# Side-chain changes in a nanobody against a bacterial chemotaxis protein

Target, a bacterial chemotaxis protein: MKEFIEYLTRQIDAGRDDIMALEKDGRQDDADFAKVRTNIYEVCRTVTNALKDRPNAGAGAVKAQLERFRTAWQAALDKAREHGDARNIVVEETKLAALADVAAHFPEADR

Starting nanobody, numbered sequentially along its chain: DVQLVESGGGLVQPGGSLRLSCAASESLSSILQVAWYRQGPGEQRELVAVIVGDIFINYADSVKGRFTISRDNAKNMVYLLMSNLRPEDTAVYYCNRLEYEPWGQGTQVTVSS

Predicted starting complex, target first:
Amino acid sequence: MKEFIEYLTRQIDAGRDDIMALEKDGRQDDADFAKVRTNIYEVCRTVTNALKDRPNAGAGAVKAQLERFRTAWQAALDKAREHGDARNIVVEETKLAALADVAAHFPEADR
Amino acid sequence: DVQLVESGGGLVQPGGSLRLSCAASESLSSILQVAWYRQGPGEQRELVAVIVGDIFINYADSVKGRFTISRDNAKNMVYLLMSNLRPEDTAVYYCNRLEYEPWGQGTQVTVSS
């Protein structure tokens, strides 16, 4: 868990630097999507910190909550596609891509 | 750039209730999560409650069962309903997108007889 939280923190810090650079260059749409991506790492760190120390929670509860996010955001993406909502399609795709990266770095030892 | 503005603080007696409000100044993208923090005099800011969309809510143990976080998606508002208030709940309360700069000015809650 400690290394996972450090990974999330590095992604948050890098994402905040990217946002500042993009805004400085006047690339506001790109900055907005970088904010969406960075926000996913922030959410995952908060959930991990909230759940990691509970007696019956641990890594399994974190993984289960990440799967609930994936399911909910996939449904939101499907709805955005049904309505032809181009901006929200990109927003939800960005969320799911960041979550997939988080999941790929989730510790797999014993569970 | 979206700003979150706190309001609704005040002076209440122990056992009383308050509802804090967190308003987004402008919606530029989906606000996925909002958290309430508090900071007492000379203390570090601590997480009180968090809401992520409508699928994850968590509270600090010290407020669990007394505080309720909620959101009104139509108004881009998040609320913190504080019940059965205690003197130790006295603090400046902030809402934020999980430690994202800048912080608002906060709203003072004082619980005193």
């Amino acid at each position: 868990m400690k290394e996972f939280i450090e990974y999330l923190t590095r992604q948050i810090d890098a994402g905040r630097d990217d946002i500042m650079a993009l805004e400085k260059d006047g690339r506001q749409d790109d900055a907005d999507f970088a904010k969406v991506r960075t926000n996913i790492y922030e959410v995952c760190r908060t959930v991990t910190n909230a759940l990691k120390d509970r007696p019956n929670a641990g890594a399994g509860a974190v993984k289960a909550q990440l799967e609930r996010f994936r399911t909910a955001w996939q449904a939101a993406l499907d709805k955005a596609r049904e309505h032809g909502d181009a901006r929200n399609i990109v927003v939800e795709e960005t969320k799911l891509a960041a979550l997939a990266d988080v999941a790929a770095h989730f510790p797999e030892a014993d569970r | 750039d979206v700003q979150l503005v706190e309001s609704g603080g005040g002076l209440v007696q122990p056992g009383g209730s308050l509802r804090l409000s967190c308003a987004a100044s402008e919606s530029l993208s989906s606000i996925l999560q909002v958290a309430w923090y508090r900071q007492g005099p000379g203390e570090q800011r601590e997480l009180v409650a968090v809401i992520v969309g409508d699928i994850f809510i968590n509270y600090a143990d010290s407020v669990k069962g007394r505080f309720t976080i909620s959101r009104d998606n139509a108004k881009n508002m998040v609320y913190l309903l504080m019940s059965n208030l205690r003197p130790e709940d006295t603090a400046v309360y902030y809402c934020n997108r999980l430690e994202y700069e800048p912080w608002g000015q906060g709203t003072q809650v004082t619980v005193s007889s």

Every structure described here, and every gain, loss or lack of change in binding, was computed rather than measured.

1. The first round changed the binder with L28Y in CDR1 and R97K in CDR3. L28 had no stable contact, and R97 only grazed target E42. The variant was expected to bind about as well as the starting design, which remained the incumbent. Y28 also found no lasting partner and K97 just reached target N39, suggesting that both changes were too peripheral to matter.

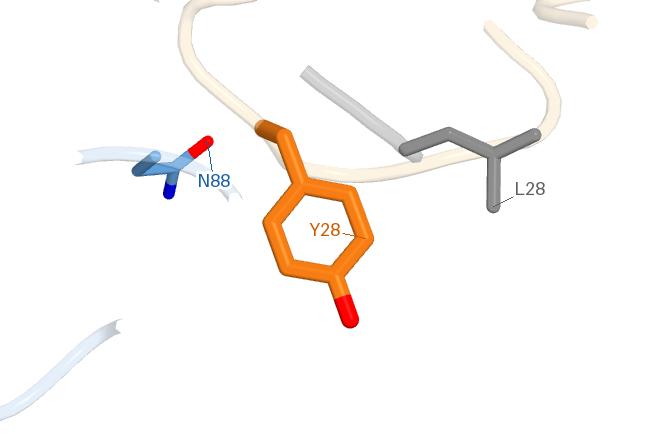
L28Y is shown with target N88, with the old side chain in gray, the new one in orange and the target in blue. Each close-up shows one of several predicted models, with close polar atoms joined by dashes; the text counts only contacts that most of the models share.

2. L28T was paired with F56L in CDR2. Unlike L28, F56 was engaged, its ring resting against target V47, Q65 and F69. The pair was predicted to be strongly detrimental to binding and was dropped. The variant could not be placed reliably on the target. Leucine is hydrophobic too, but it may have lacked the broad, flat surface needed to cover this patch.

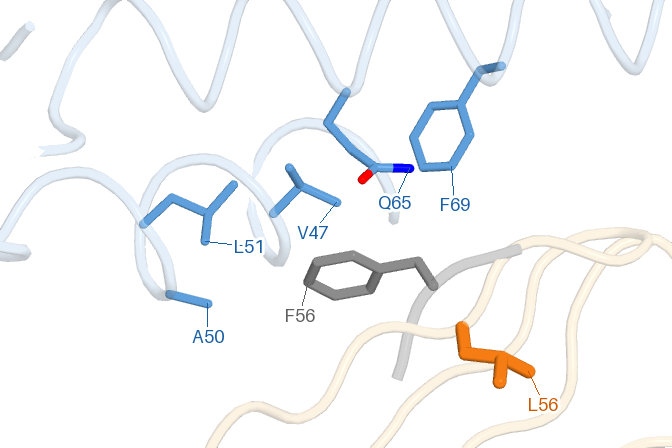
F56L is shown with target V47, A50, L51, Q65 and F69.

3. V52L and Y59H both fell in CDR2, where V52 nestled against target V43 and F69 and Y59 brushed target R54. Predicted affinity went down, and the incumbent stayed. No dependable pose emerged to explain the loss. One possibility is that the longer leucine crowded a space suited to valine, although the histidine may have contributed.

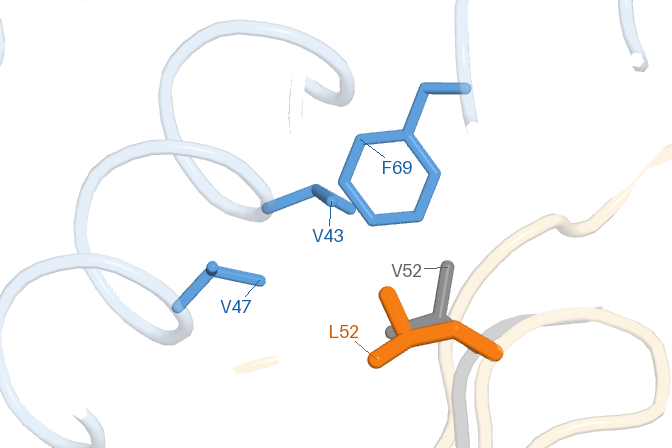
V52L is shown with target V43, V47 and F69.

4. This round combined L32P in CDR1 with Y100R in CDR3. L32 lay against target V43 and W73, while Y100 skimmed target I19, K35 and E42. The variant was expected to bind far less tightly than the incumbent and was discarded. Its position on the target was uncertain. Proline shortens the hydrophobic reach of position 32 and restricts its backbone, which made it a plausible cause.

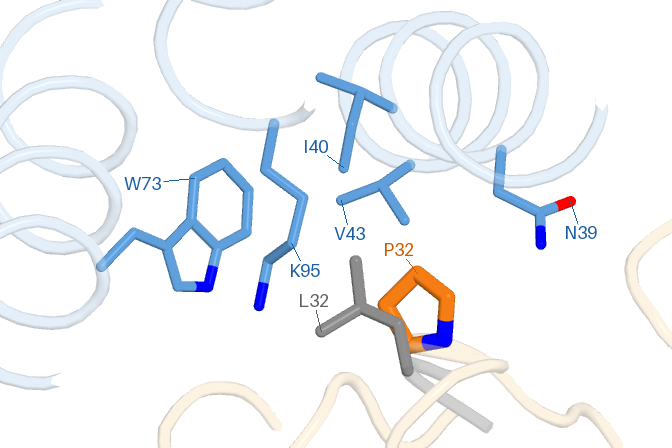
L32P is shown with target N39, I40, V43, W73 and K95.

5. I55V in CDR2 came with L98P in CDR3. I55 had packed against target F69 and A72, and L98 against target E42, V43 and T46. The pair was predicted to benefit binding, and the variant became the incumbent. V55 kept the contact with F69 and made a backbone hydrogen bond to target Q65, while P98 scarcely met T46. Binder S30 and I31 gained backbone hydrogen bonds to target N39, and binder Q33 a hydrogen bond to target T46. The smaller side chains may have let the loops settle differently against the helices.

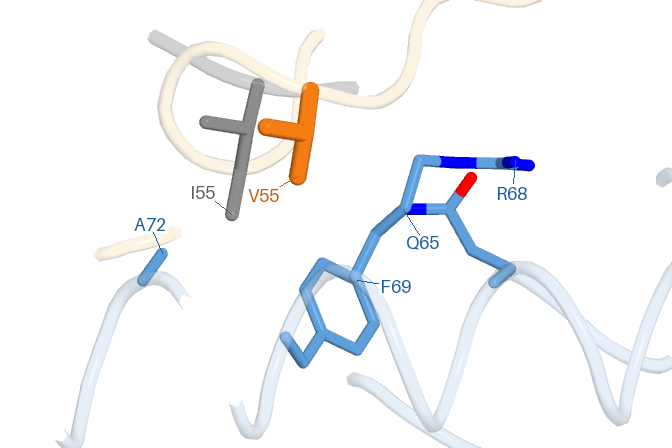
I55V is shown with target Q65, R68, F69 and A72.

6. S30G and P98F were made on this new background, removing a serine with a backbone hydrogen bond to target N39 and a proline that lightly touched target T46. Predicted affinity fell, and neither change was kept. G30 only grazed N39, and F98 made faint contact with target R16 and T46. Binder I31 lost its bond to N39, and binder E99 its salt bridge to target R45. Both changes free the backbone, which may have loosened the loops.

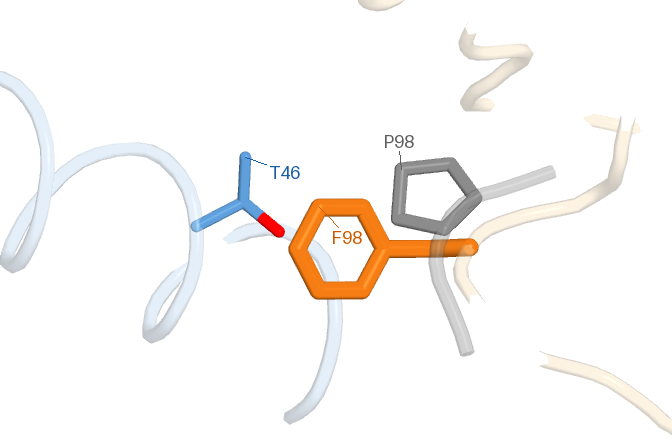
P98F is shown with target T46.

7. R97Y and P98E altered neighbors in CDR3. R97 had no persistent partner in the incumbent, and P98 just reached target T46. The variant was expected to bind less tightly and was set aside. Y97 brushed target E42 and E98 packed against it. Binder Q33 and Y100 gained packing, but I31 lost its bond to target N39 and L32 its contact with target K95. Bringing two carboxylates together, along with losing proline's constraint, probably outweighed the gains.

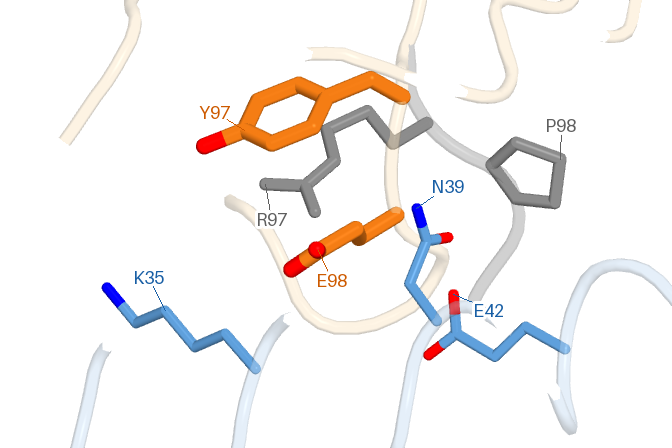
P98E and R97Y are shown with target K35, N39 and E42.

8. N58D in CDR2 accompanied E99L in CDR3. N58 touched target A50 and hydrogen-bonded to R54, while E99 formed salt bridges with target R16 and R45. The changes were judged likely to harm binding in the prediction and were dropped. D58 kept A50 and formed a salt bridge with R54, and L99 lay against target R16, T38 and N39. Binder L32 moved from target V43 to N39 and I40, and binder S30 and I31 lost their backbone bonds. The new ion pair apparently could not repay these losses and the removal of glutamate's charge.

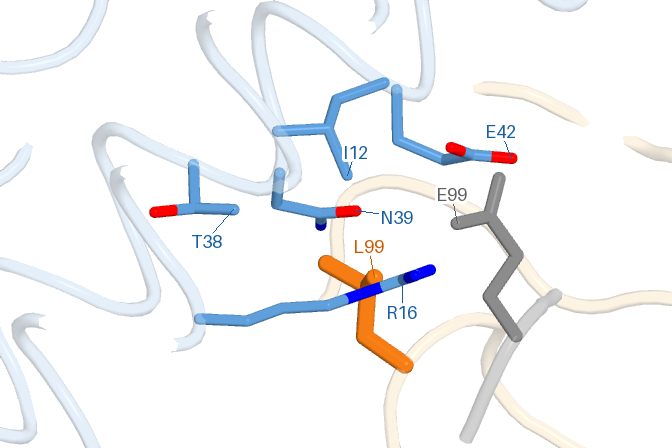
E99L is shown with target I12, R16, T38, N39 and E42.

9. V52A shortened the valine that rested on target V43 and F69, and R97H replaced an unengaged arginine. Predicted affinity dropped sharply, so the incumbent stayed. The binder shifted, with A52 making a backbone hydrogen bond to target N39 and H97 skimming target R16 and E42. Binder L32 left target V43 and K95. Together with round 3, this suggested that position 52 needed a close match in size.

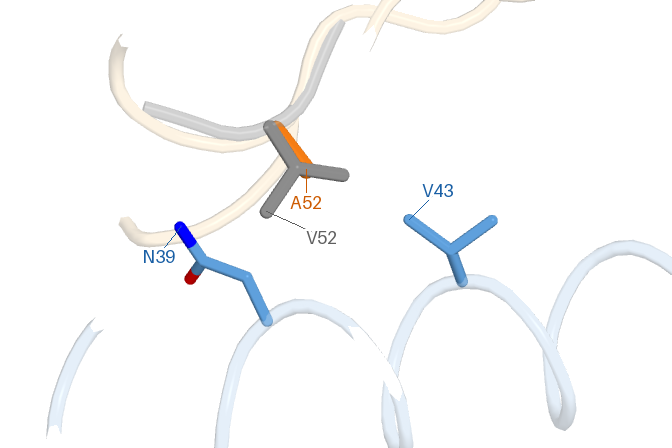
V52A is shown with target N39 and V43.

10. S29T and Q33K both changed CDR1. S29 grazed target K95, whereas Q33 packed against target V43 and hydrogen-bonded to T46. The variant was expected to bind much less tightly and was rejected. T29 had no stable contact, and K33 still bonded to T46 but no longer covered V43. Binder I31 lost its backbone bond, and binder E99 came near the like-charged target E42. A charged amine may have been costly so close to the hydrophobic patch.

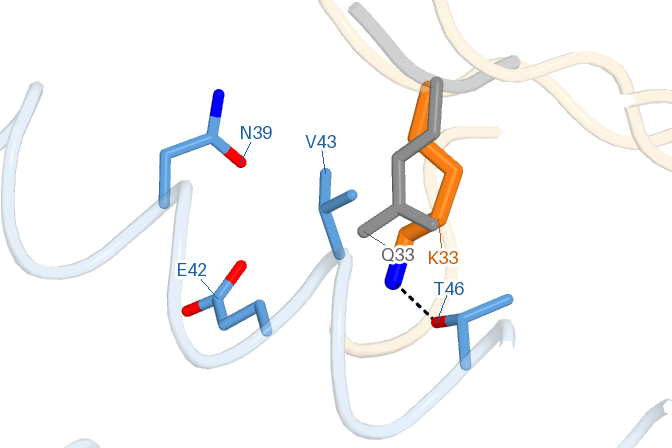
Q33K is shown with target N39, E42, V43 and T46.

11. L32G was combined with F56Y. In the incumbent, L32 contacted target V43, W73 and K95, and F56 contacted target V47, A50, L51 and Q65. The pair was predicted to be very damaging to binding and was not kept. No reliable pose was obtained. Glycine removed a hydrophobic side chain and tyrosine added a hydroxyl at a largely nonpolar site, so either could have been responsible.

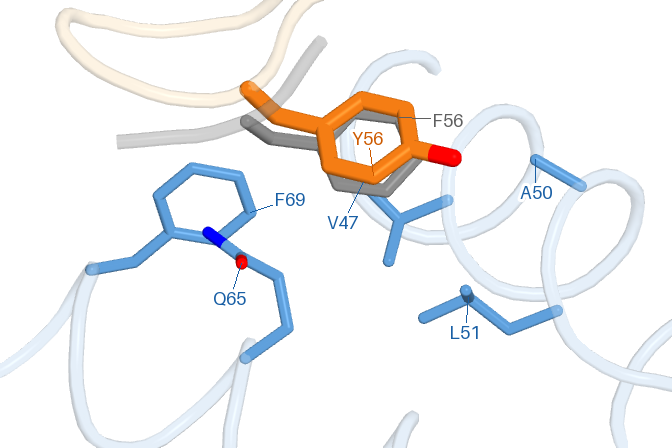
F56Y is shown with target V47, A50, L51, Q65 and F69.

12. V55E and I57F were made in CDR2. V55 had a backbone hydrogen bond to target Q65 and lay against F69, while I57 brushed target R54. Predicted affinity stayed about the same, and the incumbent was retained. E55 preserved both contacts and added target A72, F57 found no steady partner, and binder I31 lost its bond to target N39. Position 55 seemed tolerant, perhaps because glutamate could supply the same backbone bond and pack through its methylene groups.

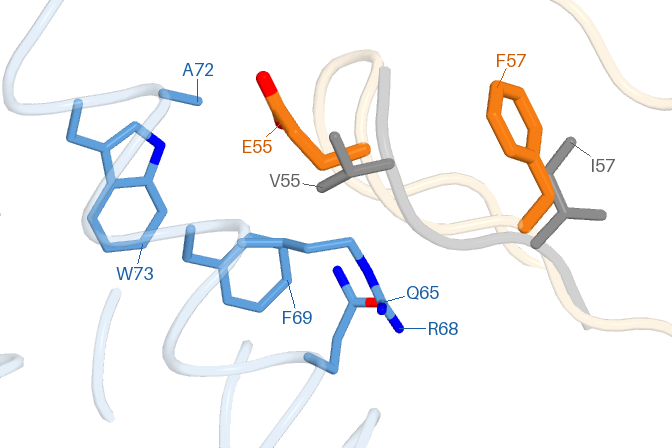
V55E and I57F are shown with target Q65, R68, F69, A72 and W73.

13. N58Y was paired with Y100R. N58 touched target A50 and hydrogen-bonded to R54, and Y100 had no lasting contact. The variant was expected to bind more tightly and became the incumbent. Y58 packed against both A50 and R54, while binder Y59 gained a backbone hydrogen bond and binder D61 a salt bridge to that same arginine. R100 formed a salt bridge with target E42, though it also approached the positive target R16. These gains plausibly outweighed the loss of binder S30's backbone bond. The tolerance of Y100R here also pointed toward L32P as the problem in round 4.

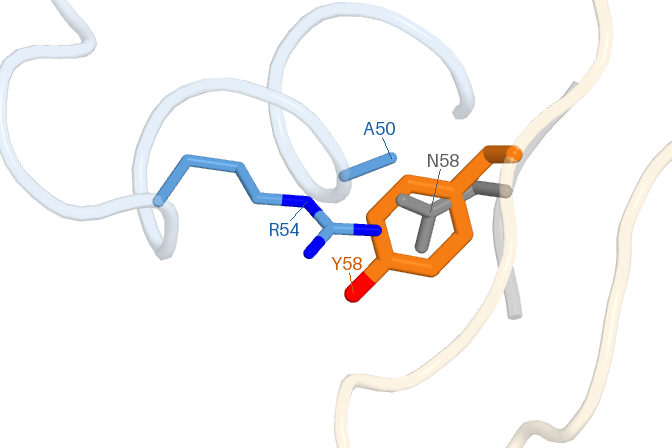
N58Y is shown with target A50 and R54.

14. F56K and Y58R replaced two rings in the new incumbent. F56 rested on target V47, L51, Q65 and F69, and Y58 on target A50 and R54. The changes were predicted to be severely detrimental to binding and were discarded. The complex could not be modelled with confidence. Lysine would probably be costly to bury in the hydrophobic patch, and arginine could repel target R54.

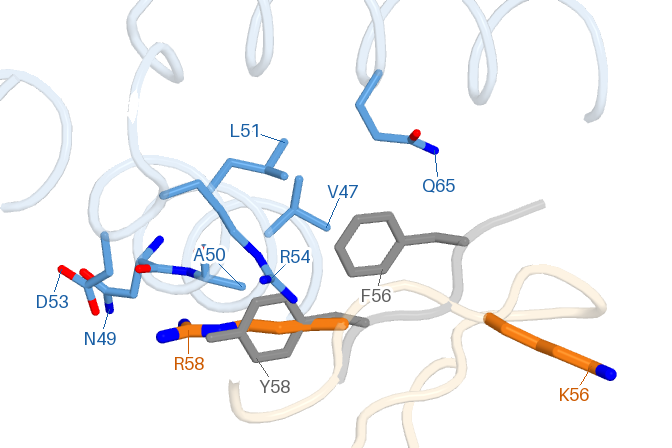
F56K and Y58R are shown with target residues including V47, A50, L51, R54 and Q65.

15. V55M came with F56L. Both old residues contacted target Q65 and F69, and F56 also reached target V47 and L51. Predicted affinity fell steeply, leaving the incumbent in place. In a displaced pose, M55 lay against target A72 and L56 merely grazed target R68, while binder V50 lost target T46. As in round 2, leucine appeared unable to stand in for the ring, although neither round tested it alone.

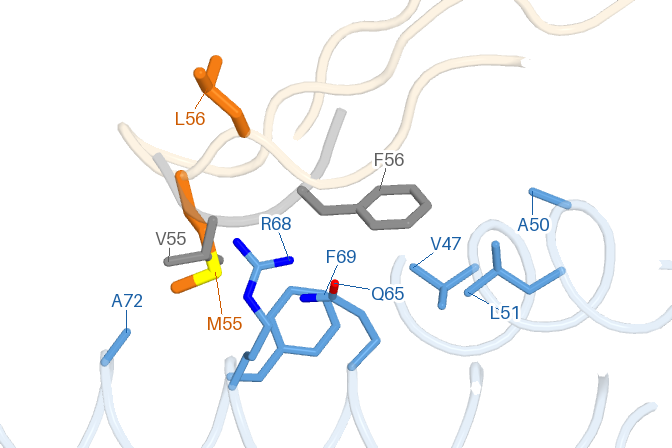
F56L and V55M are shown with target V47, A50, L51, Q65, R68, F69 and A72.

16. F56Y added a hydroxyl to the ring lying on target V47, L51, Q65 and F69, and Y58F removed one from the ring on target A50 and R54. The variant was expected to bind far more weakly and was dropped. Y56 hydrogen-bonded to Q65 and packed against target Q65, R68 and F69, leaving V47 and L51. F58 kept only A50. Binder V52 lost target F69, and binder I31 and V55 lost their backbone bonds. Satisfying the new hydroxyl may have drawn the ring out of its hydrophobic seat.

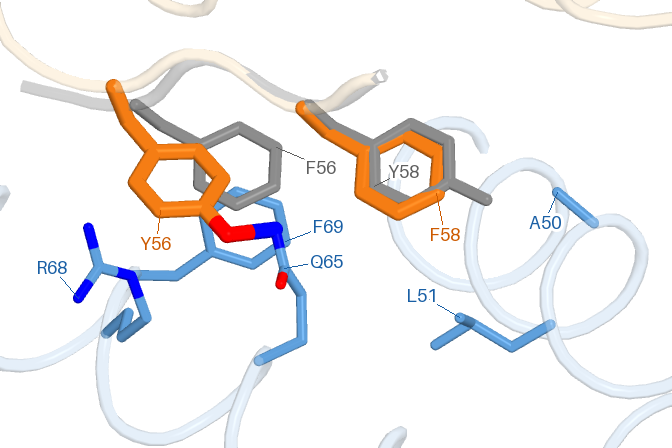
F56Y and Y58F are shown with target A50, L51, Q65, R68 and F69.

17. G53E and F56W both changed CDR2. G53 had no stable contact, and F56 lay against target V47, L51, Q65 and F69. The pair was predicted to be beneficial for binding, and both changes were kept. E53 made a hydrogen bond to target W73 and a salt bridge with target K95, while W56 covered target V47, A50, Q65 and F69. Binder L32 gained contact with target N39, although binder I31 and V55 lost their backbone bonds. The new polar contacts, the broader ring or both could explain the gain.

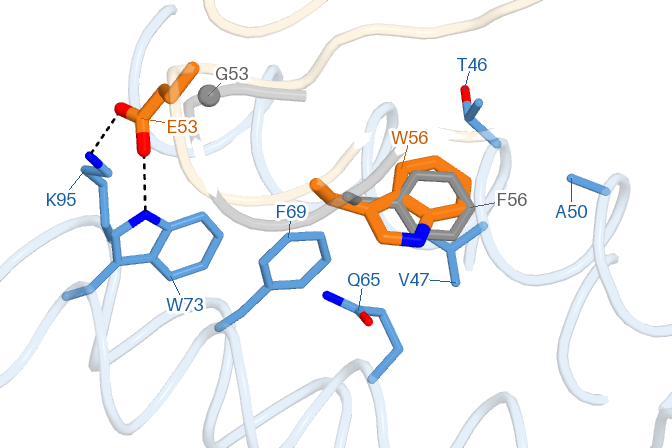
F56W and G53E are shown with target T46, V47, A50, Q65, F69, W73 and K95.

The best design carried G53E, I55V, F56W, N58Y, L98P and Y100R. It was predicted to bind far better than the starting nanobody, and its interface was modelled with confidence.

Final nanobody: DVQLVESGGGLVQPGGSLRLSCAASESLSSILQVAWYRQGPGEQRELVAVIVEDVWIYYADSVKGRFTISRDNAKNMVYLLMSNLRPEDTAVYYCNRPEREPWGQGTQVTVSS

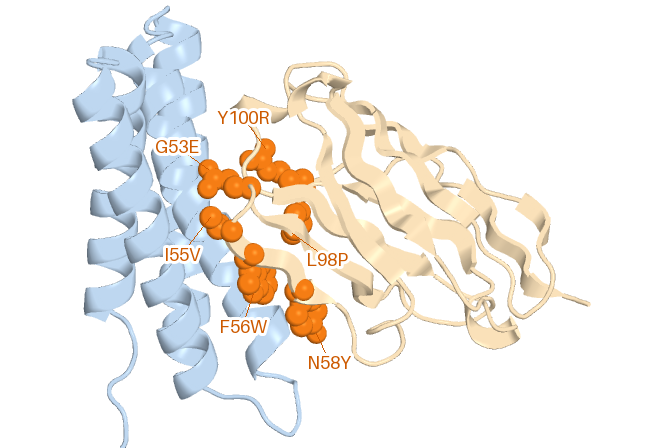
The final complex is shown with the target in pale blue, the binder in pale orange and the side chains that differ from the start as orange spheres.

The predictions favored a binder that covered the target's helical hydrophobic surface around V43, V47, A50 and F69. That meant leucine at binder position 32, valines at 50 and 52, and phenylalanine or tryptophan at 56. A neutral glutamine at binder position 33 joined target V43 and T46, proline suited binder position 98, and position 55 allowed more variety.

Around this core, the predictions favored partners for the target's charged residues. Binder E53 met target K95, binder E99 met target R45, and binder R100 met target E42, while binder Y58, Y59 and D61 gathered around target R54.

They disfavored designs with leucine, lysine or tyrosine at binder position 56, glycine or proline at 32, alanine or leucine at 52, a positive charge at 33 or 58, phenylalanine or glutamate at 98, or loss of the acid at 99. Because changes always came in pairs, each preference at a single position remains an inference.